Minibinder mutations against the copper chaperone PCu(A)C

A methionine on one of the target's strands is the most distinctive residue of this site, a flexible, sulfur-bearing side chain on a surface that also offers histidines, valines and polar loops. The target was the copper chaperone PCu(A)C from an Anaerolineae bacterium, possibly a single domain of it, and the binder was a helical minibinder of 76 residues.

Target sequence: MKRYVVLILLTALSMSACTPKEGIEVRDAWMNPVSRGNNGAVYLVIHNYNETDDTVIGASSALADVVELHRSTMVNDVVQMQLLESVPLPAGETVEFTPGNLHITLNNLKQALQIGETFNVTLHFQNSADVTVSVEVHTGTDHSDH

Starting binder sequence: DESEEEIKRRIAEIKAEIQRLQKQLKQLRKKIKEIEEDDNKDDGKDVEKDLEQEIDLIFEKIIELLVELRRLKRLQ

Computed backbone of the complex, before any changes:
């Protein structure tokens, strides 16, 4: 008396699994050098890989008590700056914080920041987890390599 | 703890510097427009790039001054 369990060979479906990119990517964060007590403007690039819209609702840094979102415009050769409560991040789109457009303002910096130094900024989103990035201090003309 | 007189002086100085920088910005934008109207010269591209970089630096300085101006006006 013998019982053998015949193993059923499962037909393996060969599927190319491609995991879609997800989440918020923040890159290329930089700022000009600044003296202690002055204000700094942080520039960066945000891409929303999610299928749903999101929003930047704020930012923070250990080096500044007040961190704000600003839009810059030029009307009739006059530079204007507007405080923003938030910045929309449409699904699948890139939003650039560049001179003459958007920036993150660090008010009354607690220390001087010189070329070659780095520090952290944390971005806050309405629908996503915080993202912390390392901001590189350099001039805008020296940036760009990856 | 800045005095009211010192704050007023700094505000006036910042406004004057912003006005000076905006005049420079206007002059640089005029130069770029003149280069773009001369489409037949390729060497104009290098000069235009240098002018655009200078414009970006001036714009960043104006933004820094506007942020400080806003801070000082809150103290009044």
């Amino acid at each position: 008396m013998k019982r053998y369990v015949v193993l059923i060979l499962l037909t393996a479906l060969s599927m190319s699994a491609c995991t879609p990119k997800e989440g918020i990517e923040v890159r290329d964060a930089w700022m000009n050098p600044v003296s202690r007590g002055n204000n700094g403007a942080v520039y960066l690039v945000i891409h929303n890989y999610n299928e749903t819209d999101d929003t930047v609702i704020g930012a923070s840094s250990a080096l500044a008590d007040v961190v704000e979102l600003h839009r810059s415009t030029m009307v009739n050769d006059v530079v204007q700056m507007q405080l923003l409560e938030s910045v929309p991040l449409p699904a699948g789109e890139t939003v650039e914080f560049t001179p003459g457009n958007l920036h993150i303002t660090l008010n009354n910096l607690k220390q001087a920041l010189q070329i070659g130094e780095t520090f952290n900024v944390t971005l806050h989103f309405q629908n996503s987890a915080d993202v912390t990035v390392s901001v590189e201090v350099h001039t805008g003309t020296d940036h760009s390599d990856h | 703890d800045e005095s009211e007189e010192e704050i007023k002086r700094r505000i006036a100085e910042i406004k004057a510097e912003i006005q000076r920088l905006q005049k420079q910005l206007k002059q640089l934008r005029k130069k770029i427009k003149e280069i773009e109207e001369d489409d037949n010269k390729d060497d104009g591209k290098d000069v235009e790039k240098d002018l655009e970089q200078e414009i970006d630096l001036i714009f960043e300085k104006i933004i820094e001054l506007l942020v400080e101006l806003r801070r000082l006006k809150r103290l009044q």

All structures and all effects of mutation described here came from computation, and none was measured.

That methionine, target Met81, lay against Ile63, Leu66 and Val67 of the binder's second helix. On the same helix, Phe59 and Ile62 met target Val79, Glu60 hydrogen-bonded to target Asn32, and Arg70 and Arg74 formed salt bridges with target Glu68. The first helix covered the stretch from target Met74 to Val79, using Gln22, Leu25, Lys26 and Arg29. Each design was made from the best sequence so far, called the working design, and compared with it.

1. Binder Ile62 was changed to Phe and Val67 to Thr, and the variant was predicted to bind more weakly than the starting design. Ile62 had rested on target Val79, and Val67 on target Asn39, Met81 and Thr105. The variant could not be placed reliably, so its contacts were unknown. A phenyl ring may have been too bulky beside Val79, or a hydroxyl unwelcome beside Met81, but the two effects could not be separated. Neither mutation was kept.

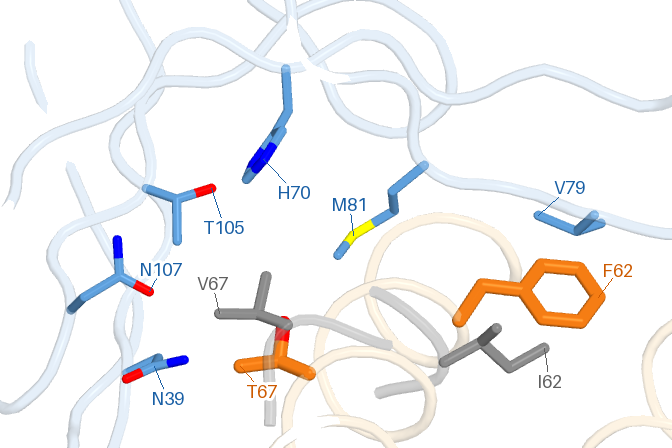
Binder Ile62 to Phe and Val67 to Thr near target Asn39, Val79, Met81 and Thr105, with old side chains in gray, new ones in orange and target residues in blue. These views use one predicted model apiece and draw its polar contacts as dashes; the text follows the consensus of the predictions, so the two can differ.

2. With binder Phe59 changed to Tyr, the design performed on par with the working design in the prediction. Both rings lay against target Ser72, Met74, Val79 and Gly100, and the tyrosine hydroxyl added a hydrogen bond to Ser72. Binder Gln22 also came against target Val79. A new hydrogen bond often only replaces one made with water, which may explain the lack of gain. Phe59 stayed.

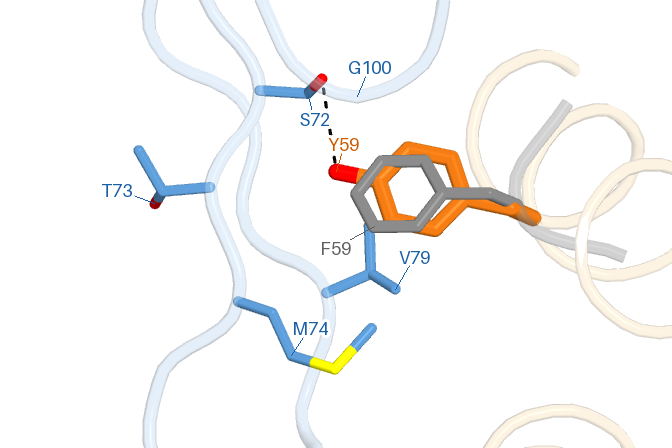
Binder Phe59 to Tyr beside target Ser72, Met74, Val79 and Gly100.

3. When binder Glu64 was changed to Ala, predicted binding stayed flat. The glutamate on the second helix had only grazed target Asn38 and Asn39, and the alanine grazed Asn39 alone. The acidic side chain apparently neither helped nor hindered much at this loop, and the mutation was not carried forward.

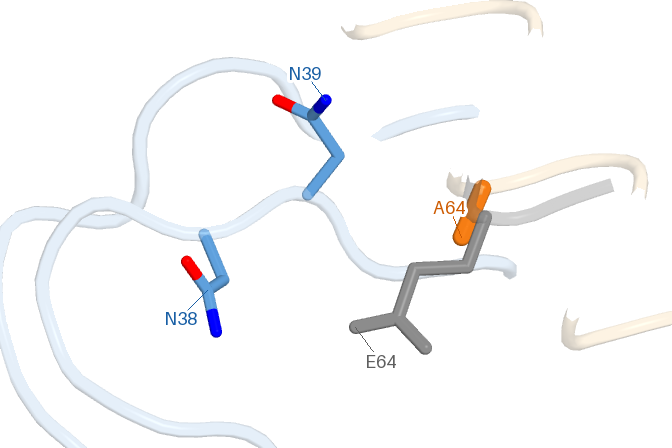
Binder Glu64 to Ala beside target Asn38 and Asn39.

4. Changing binder Gln22 to Arg and Phe59 to His pushed predicted binding downward. Gln22 had lain against target Val78 and hydrogen-bonded to the backbone of Val79, while Phe59 had covered the largely nonpolar patch around target Met74 and Val79. No dependable pose emerged for the variant. Arginine may have been too long to preserve the backbone bond, and histidine too polar for the patch; either could account for the loss. Both were discarded.

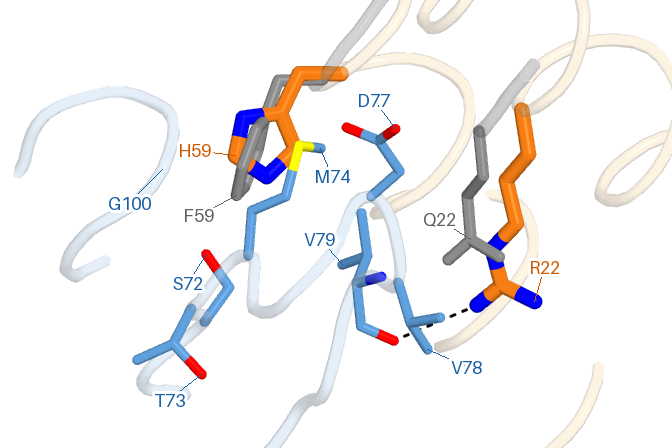
Binder Gln22 to Arg and Phe59 to His near target Met74, Val78, Val79 and Gly100.

5. Once binder Leu25 was changed to Trp, the binder was expected to grip the target more loosely than the working design did. Leucine on the first helix had fitted against target Met74, whereas the tryptophan variant had no trustworthy placement. The large, rigid indole probably did not fit where the leucine had, since a nonpolar side chain needs a suitable shape as well as suitable chemistry. Leu25 remained.

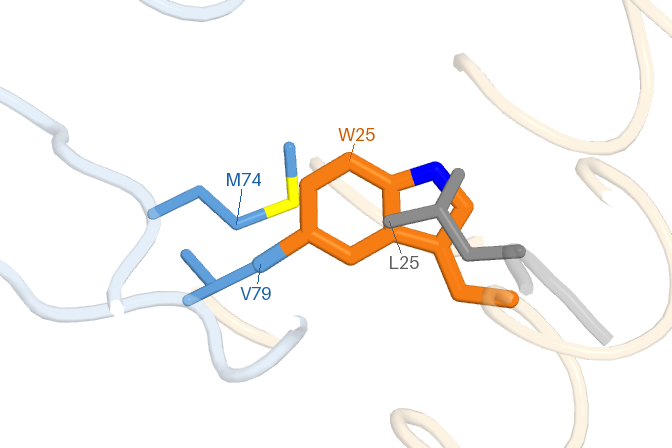
Binder Leu25 to Trp beside target Met74 and Val79.

6. Binder Leu25 to Met, combined with Glu60 to Lys, gave a variant predicted to bind more weakly than the working design. Leu25 had touched target Met74, and Glu60 had hydrogen-bonded to target Asn32 while lying against Tyr43 and Pro99. The variant's position on the target was uncertain. Methionine gives up the branched shape of leucine, and lysine brings a long chain of opposite charge to the glutamate's place. The loss could not be assigned to either, and both were dropped.

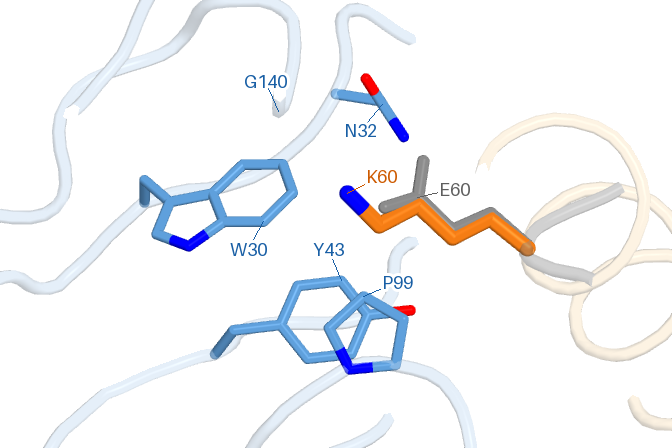
Binder Glu60 to Lys near target Trp30, Asn32, Tyr43 and Pro99, with the variant laid onto the earlier design's pose.

7. With binder Glu64 changed to Asn, the design performed better than the working design in the prediction. The asparagine itself only brushed target Asn39, much as the glutamate had brushed Asn38 and Asn39. The binder shifted on the target, however, so that its Glu60 gained a hydrogen bond to target Tyr43 and its Ile63 met target Ser72. Alanine had made no difference here, so removing the charge was not a sufficient explanation. A short amide may have suited the asparagine-bearing loop and allowed the helix to settle differently. This variant became the working design.

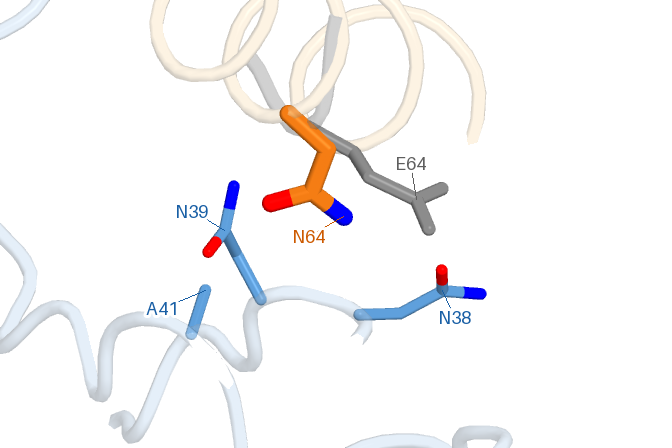
Binder Glu64 to Asn beside target Asn38, Asn39 and Ala41.

8. When binder Lys41 was changed to Ala, computed binding stayed level. This position lay in the loop between the binder's helices, and neither side chain made lasting contact with the target. A charge so far from the interface apparently mattered little, and the working design kept its lysine.

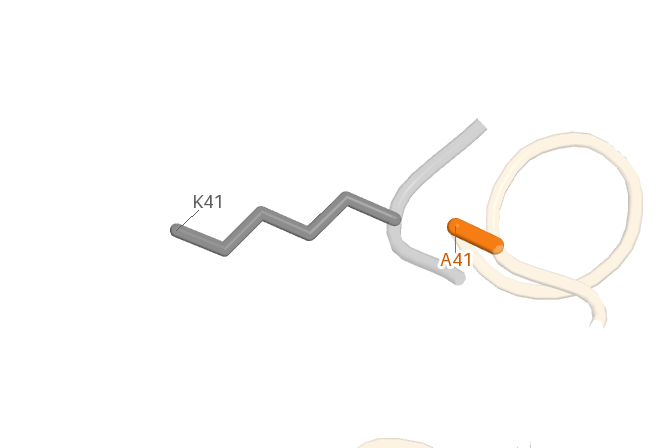
Binder Lys41 to Ala, with the old binder laid onto the new pose and no target residue close enough to be drawn.

9. Changing binder Ile55 to Leu pushed predicted binding down. Neither residue, on the second helix, held a steady contact with the target. Elsewhere, binder Ile63 lost target Ser72, binder Phe59 picked it up, and binder Gln22 came against target Val79. These small exchanges did not clearly explain the loss, although the different branching may have altered packing within the binder. Ile55 was retained.

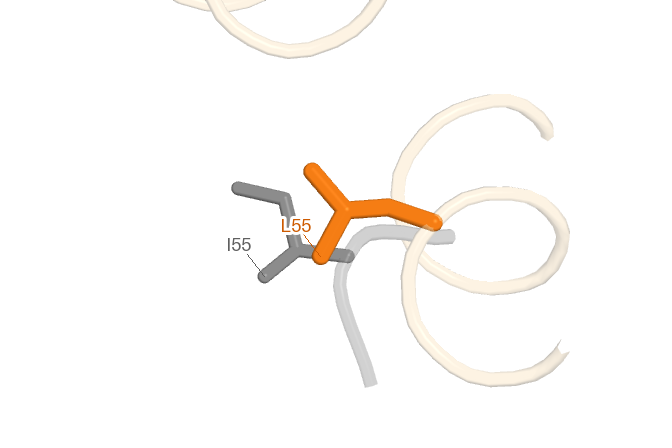
Binder Ile55 to Leu, with no target residue close enough to be drawn.

10. Once binder Asp56 was changed to Gln, the modelled grip on the target was looser than that of the working design. Both side chains lay against target Pro99. The salt bridge to target Asp77 passed from binder Lys26 to Arg29, while binder Phe59 gained contact with target Ser72 and binder Ile63 with target Val79. The contacts gave no clear reason for the decline; perhaps the longer, neutral side chain seated the helix less well. Asp56 stayed.

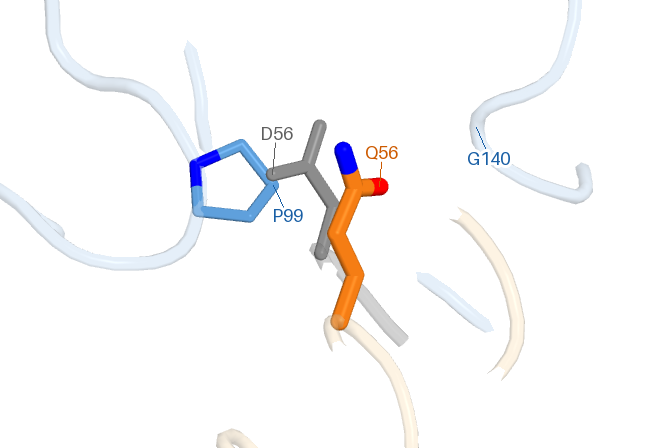
Binder Asp56 to Gln beside target Pro99 and Gly140.

11. Binder Phe59 to Tyr, together with Glu60 to Ala, gave a variant predicted to bind far more tightly than the working design. The ring at position 59 kept target Val79 and Gly100 but exchanged Met74 for Pro99. Glu60 had hydrogen-bonded to target Asn32 and Tyr43 and lain against Ala41, whereas Ala60 simply rested on Asn32. Binder Asp56 reached target Trp30, and binder Ile63 left target Ser72 for Ala41 and Met81, while binder Val67 lost Met81.

Burying a carboxylate carries a cost that its hydrogen bonds may not repay, and a small alanine may have let the helix lie more snugly. Tyrosine alone had been neutral, but that was before Asn64 was present, and Ala60 was never tested alone. The gain therefore belonged to the pair, and both mutations entered the working design.

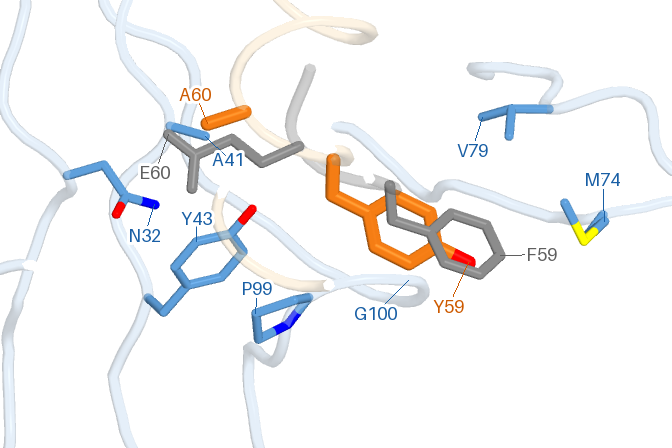
Binder Phe59 to Tyr and Glu60 to Ala near target Asn32, Tyr43, Val79, Pro99 and Gly100.

12. With binder Leu66 changed to Phe, the design performed worse than the working design in the prediction. Leucine had lain against target Met81, and phenylalanine touched both Met81 and Val79. The wider contact did not explain a loss, but a flat, rigid ring may have crowded a space that suited an aliphatic side chain. Leu66 was kept.

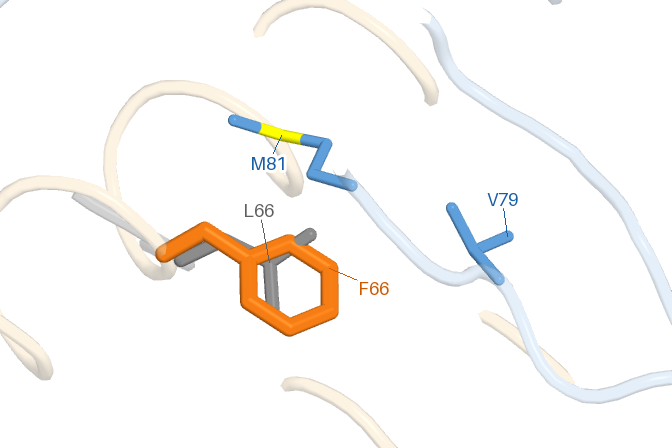
Binder Leu66 to Phe beside target Val79 and Met81.

13. When binder Glu48 was changed to Ile, predicted binding held steady. The position lay early in the second helix, and neither residue engaged the target consistently. The new nonpolar side chain had no target surface to bury itself against, which probably explains why it added nothing. It was not adopted.

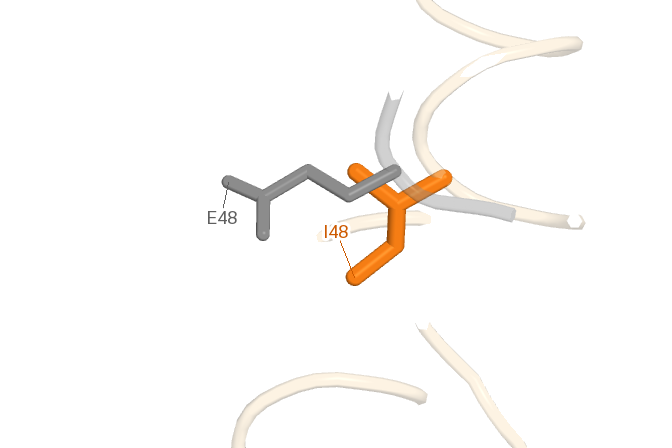
Binder Glu48 to Ile, with no target residue close enough to be drawn.

14. Changing binder Gln19 to Lys and Lys49 to Arg moved predicted binding in neither direction. Position 19 on the first helix and position 49 on the second had no stable target contact before or after. The added positive charge and the larger guanidinium group evidently found no partner, and the working design was unchanged.

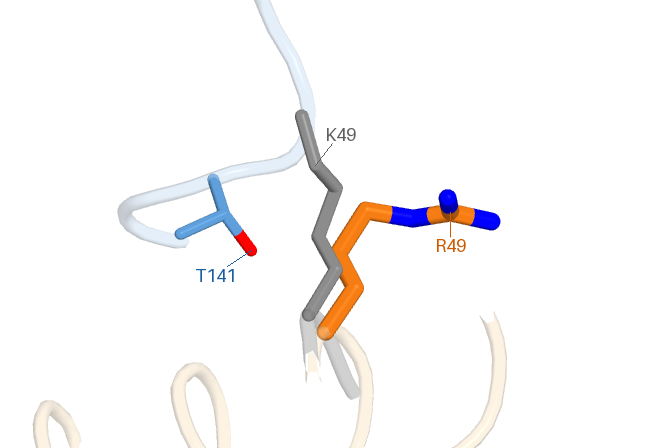
Binder Lys49 to Arg near target Thr141.

15. Once binder Tyr59 was changed to Gln, the binder was expected to grip the target far more loosely than the working design did. The tyrosine had lain across target Val79, Pro99 and Gly100, and without it no reliable pose was found. Valine, proline and glycine offer a surface well suited to a broad ring, which a narrow polar amide probably could not cover. This single mutation showed how much the prediction depended on position 59, and Tyr59 stayed.

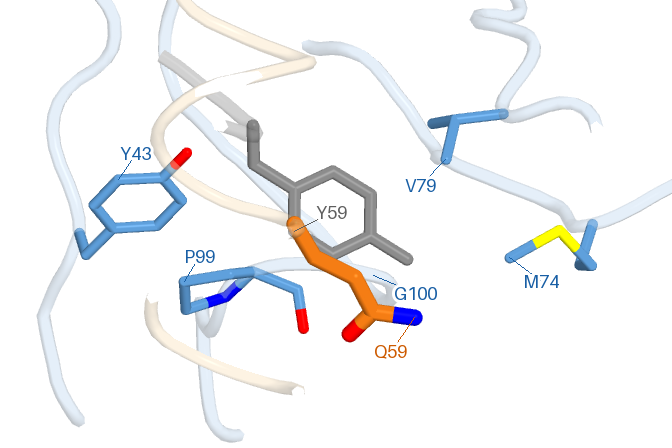
Binder Tyr59 to Gln near target Val79, Pro99 and Gly100.

16. Binder Leu57 to Met, combined with Tyr59 to Arg, gave a variant predicted to bind far more weakly than the working design. Leu57 had only skimmed target Asn32, while Tyr59 had covered target Val79, Pro99 and Gly100. The variant could not be positioned with confidence. Given the glutamine result, replacing the ring with a charged chain was the likelier cause, although a contribution from Met57 could not be excluded. Neither mutation was kept.

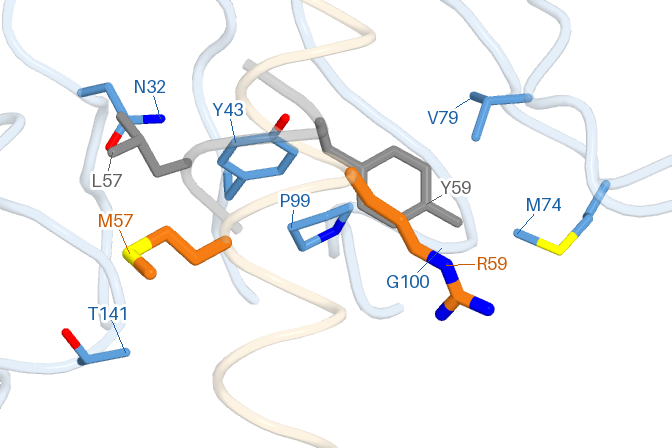
Binder Leu57 to Met and Tyr59 to Arg near target Asn32, Val79, Pro99 and Gly100.

The best sequence overall was design 11, which carried Phe59 to Tyr, Glu60 to Ala and Glu64 to Asn. It was predicted to bind far better than the starting design, with a confidently modelled interface. In this final model, binder Asn64 lay against target Asn38 and hydrogen-bonded with target Asn39, through backbone as well as side-chain atoms, a closer engagement than when it was first introduced.

Final binder sequence: DESEEEIKRRIAEIKAEIQRLQKQLKQLRKKIKEIEEDDNKDDGKDVEKDLEQEIDLIYAKIINLLVELRRLKRLQ

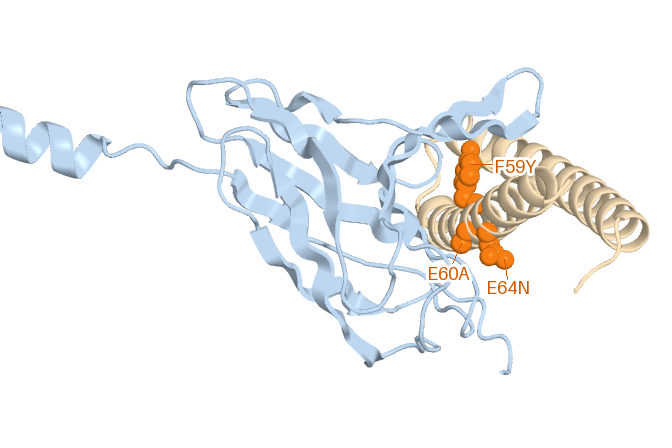
The whole final complex, with the target in pale blue, the binder in pale orange and the side chains that differ from the start as orange spheres.

For this target, the predictions favored a second helix with Phe or Tyr at binder position 59, lying over target Val79 and Gly100. The best combination put Tyr there, a small Ala at position 60 against target Asn32, and a short amide at position 64 beside target Asn38 and Asn39. Aliphatic side chains carried the middle of the interface, with binder Ile62 on target Val79, Ile63 and Leu66 on Met81, and Val67 on Asn39. Binder Leu25 covered target Met74. Around these, the model retained binder Asp56 against target Trp30 and Pro99, the bond from binder Gln22 to the backbone of target Val79, and salt bridges from binder Lys26 to target Asp77 and from binder Arg70 to target Glu68, though the value of those bonds was never tested in isolation.

The predictions disfavored polar or charged replacements for the ring at binder position 59, large aromatics at positions 25 and 66, Gln at 56 and even the conservative Leu at 55. Phe62, Thr67, Arg22, Met25, Lys60 and Met57 appeared only in pairs that lost ground, so the case against each was less certain. Mutations at binder positions 19, 41, 48 and 49, none of them in steady contact with the target, offered no predicted gain.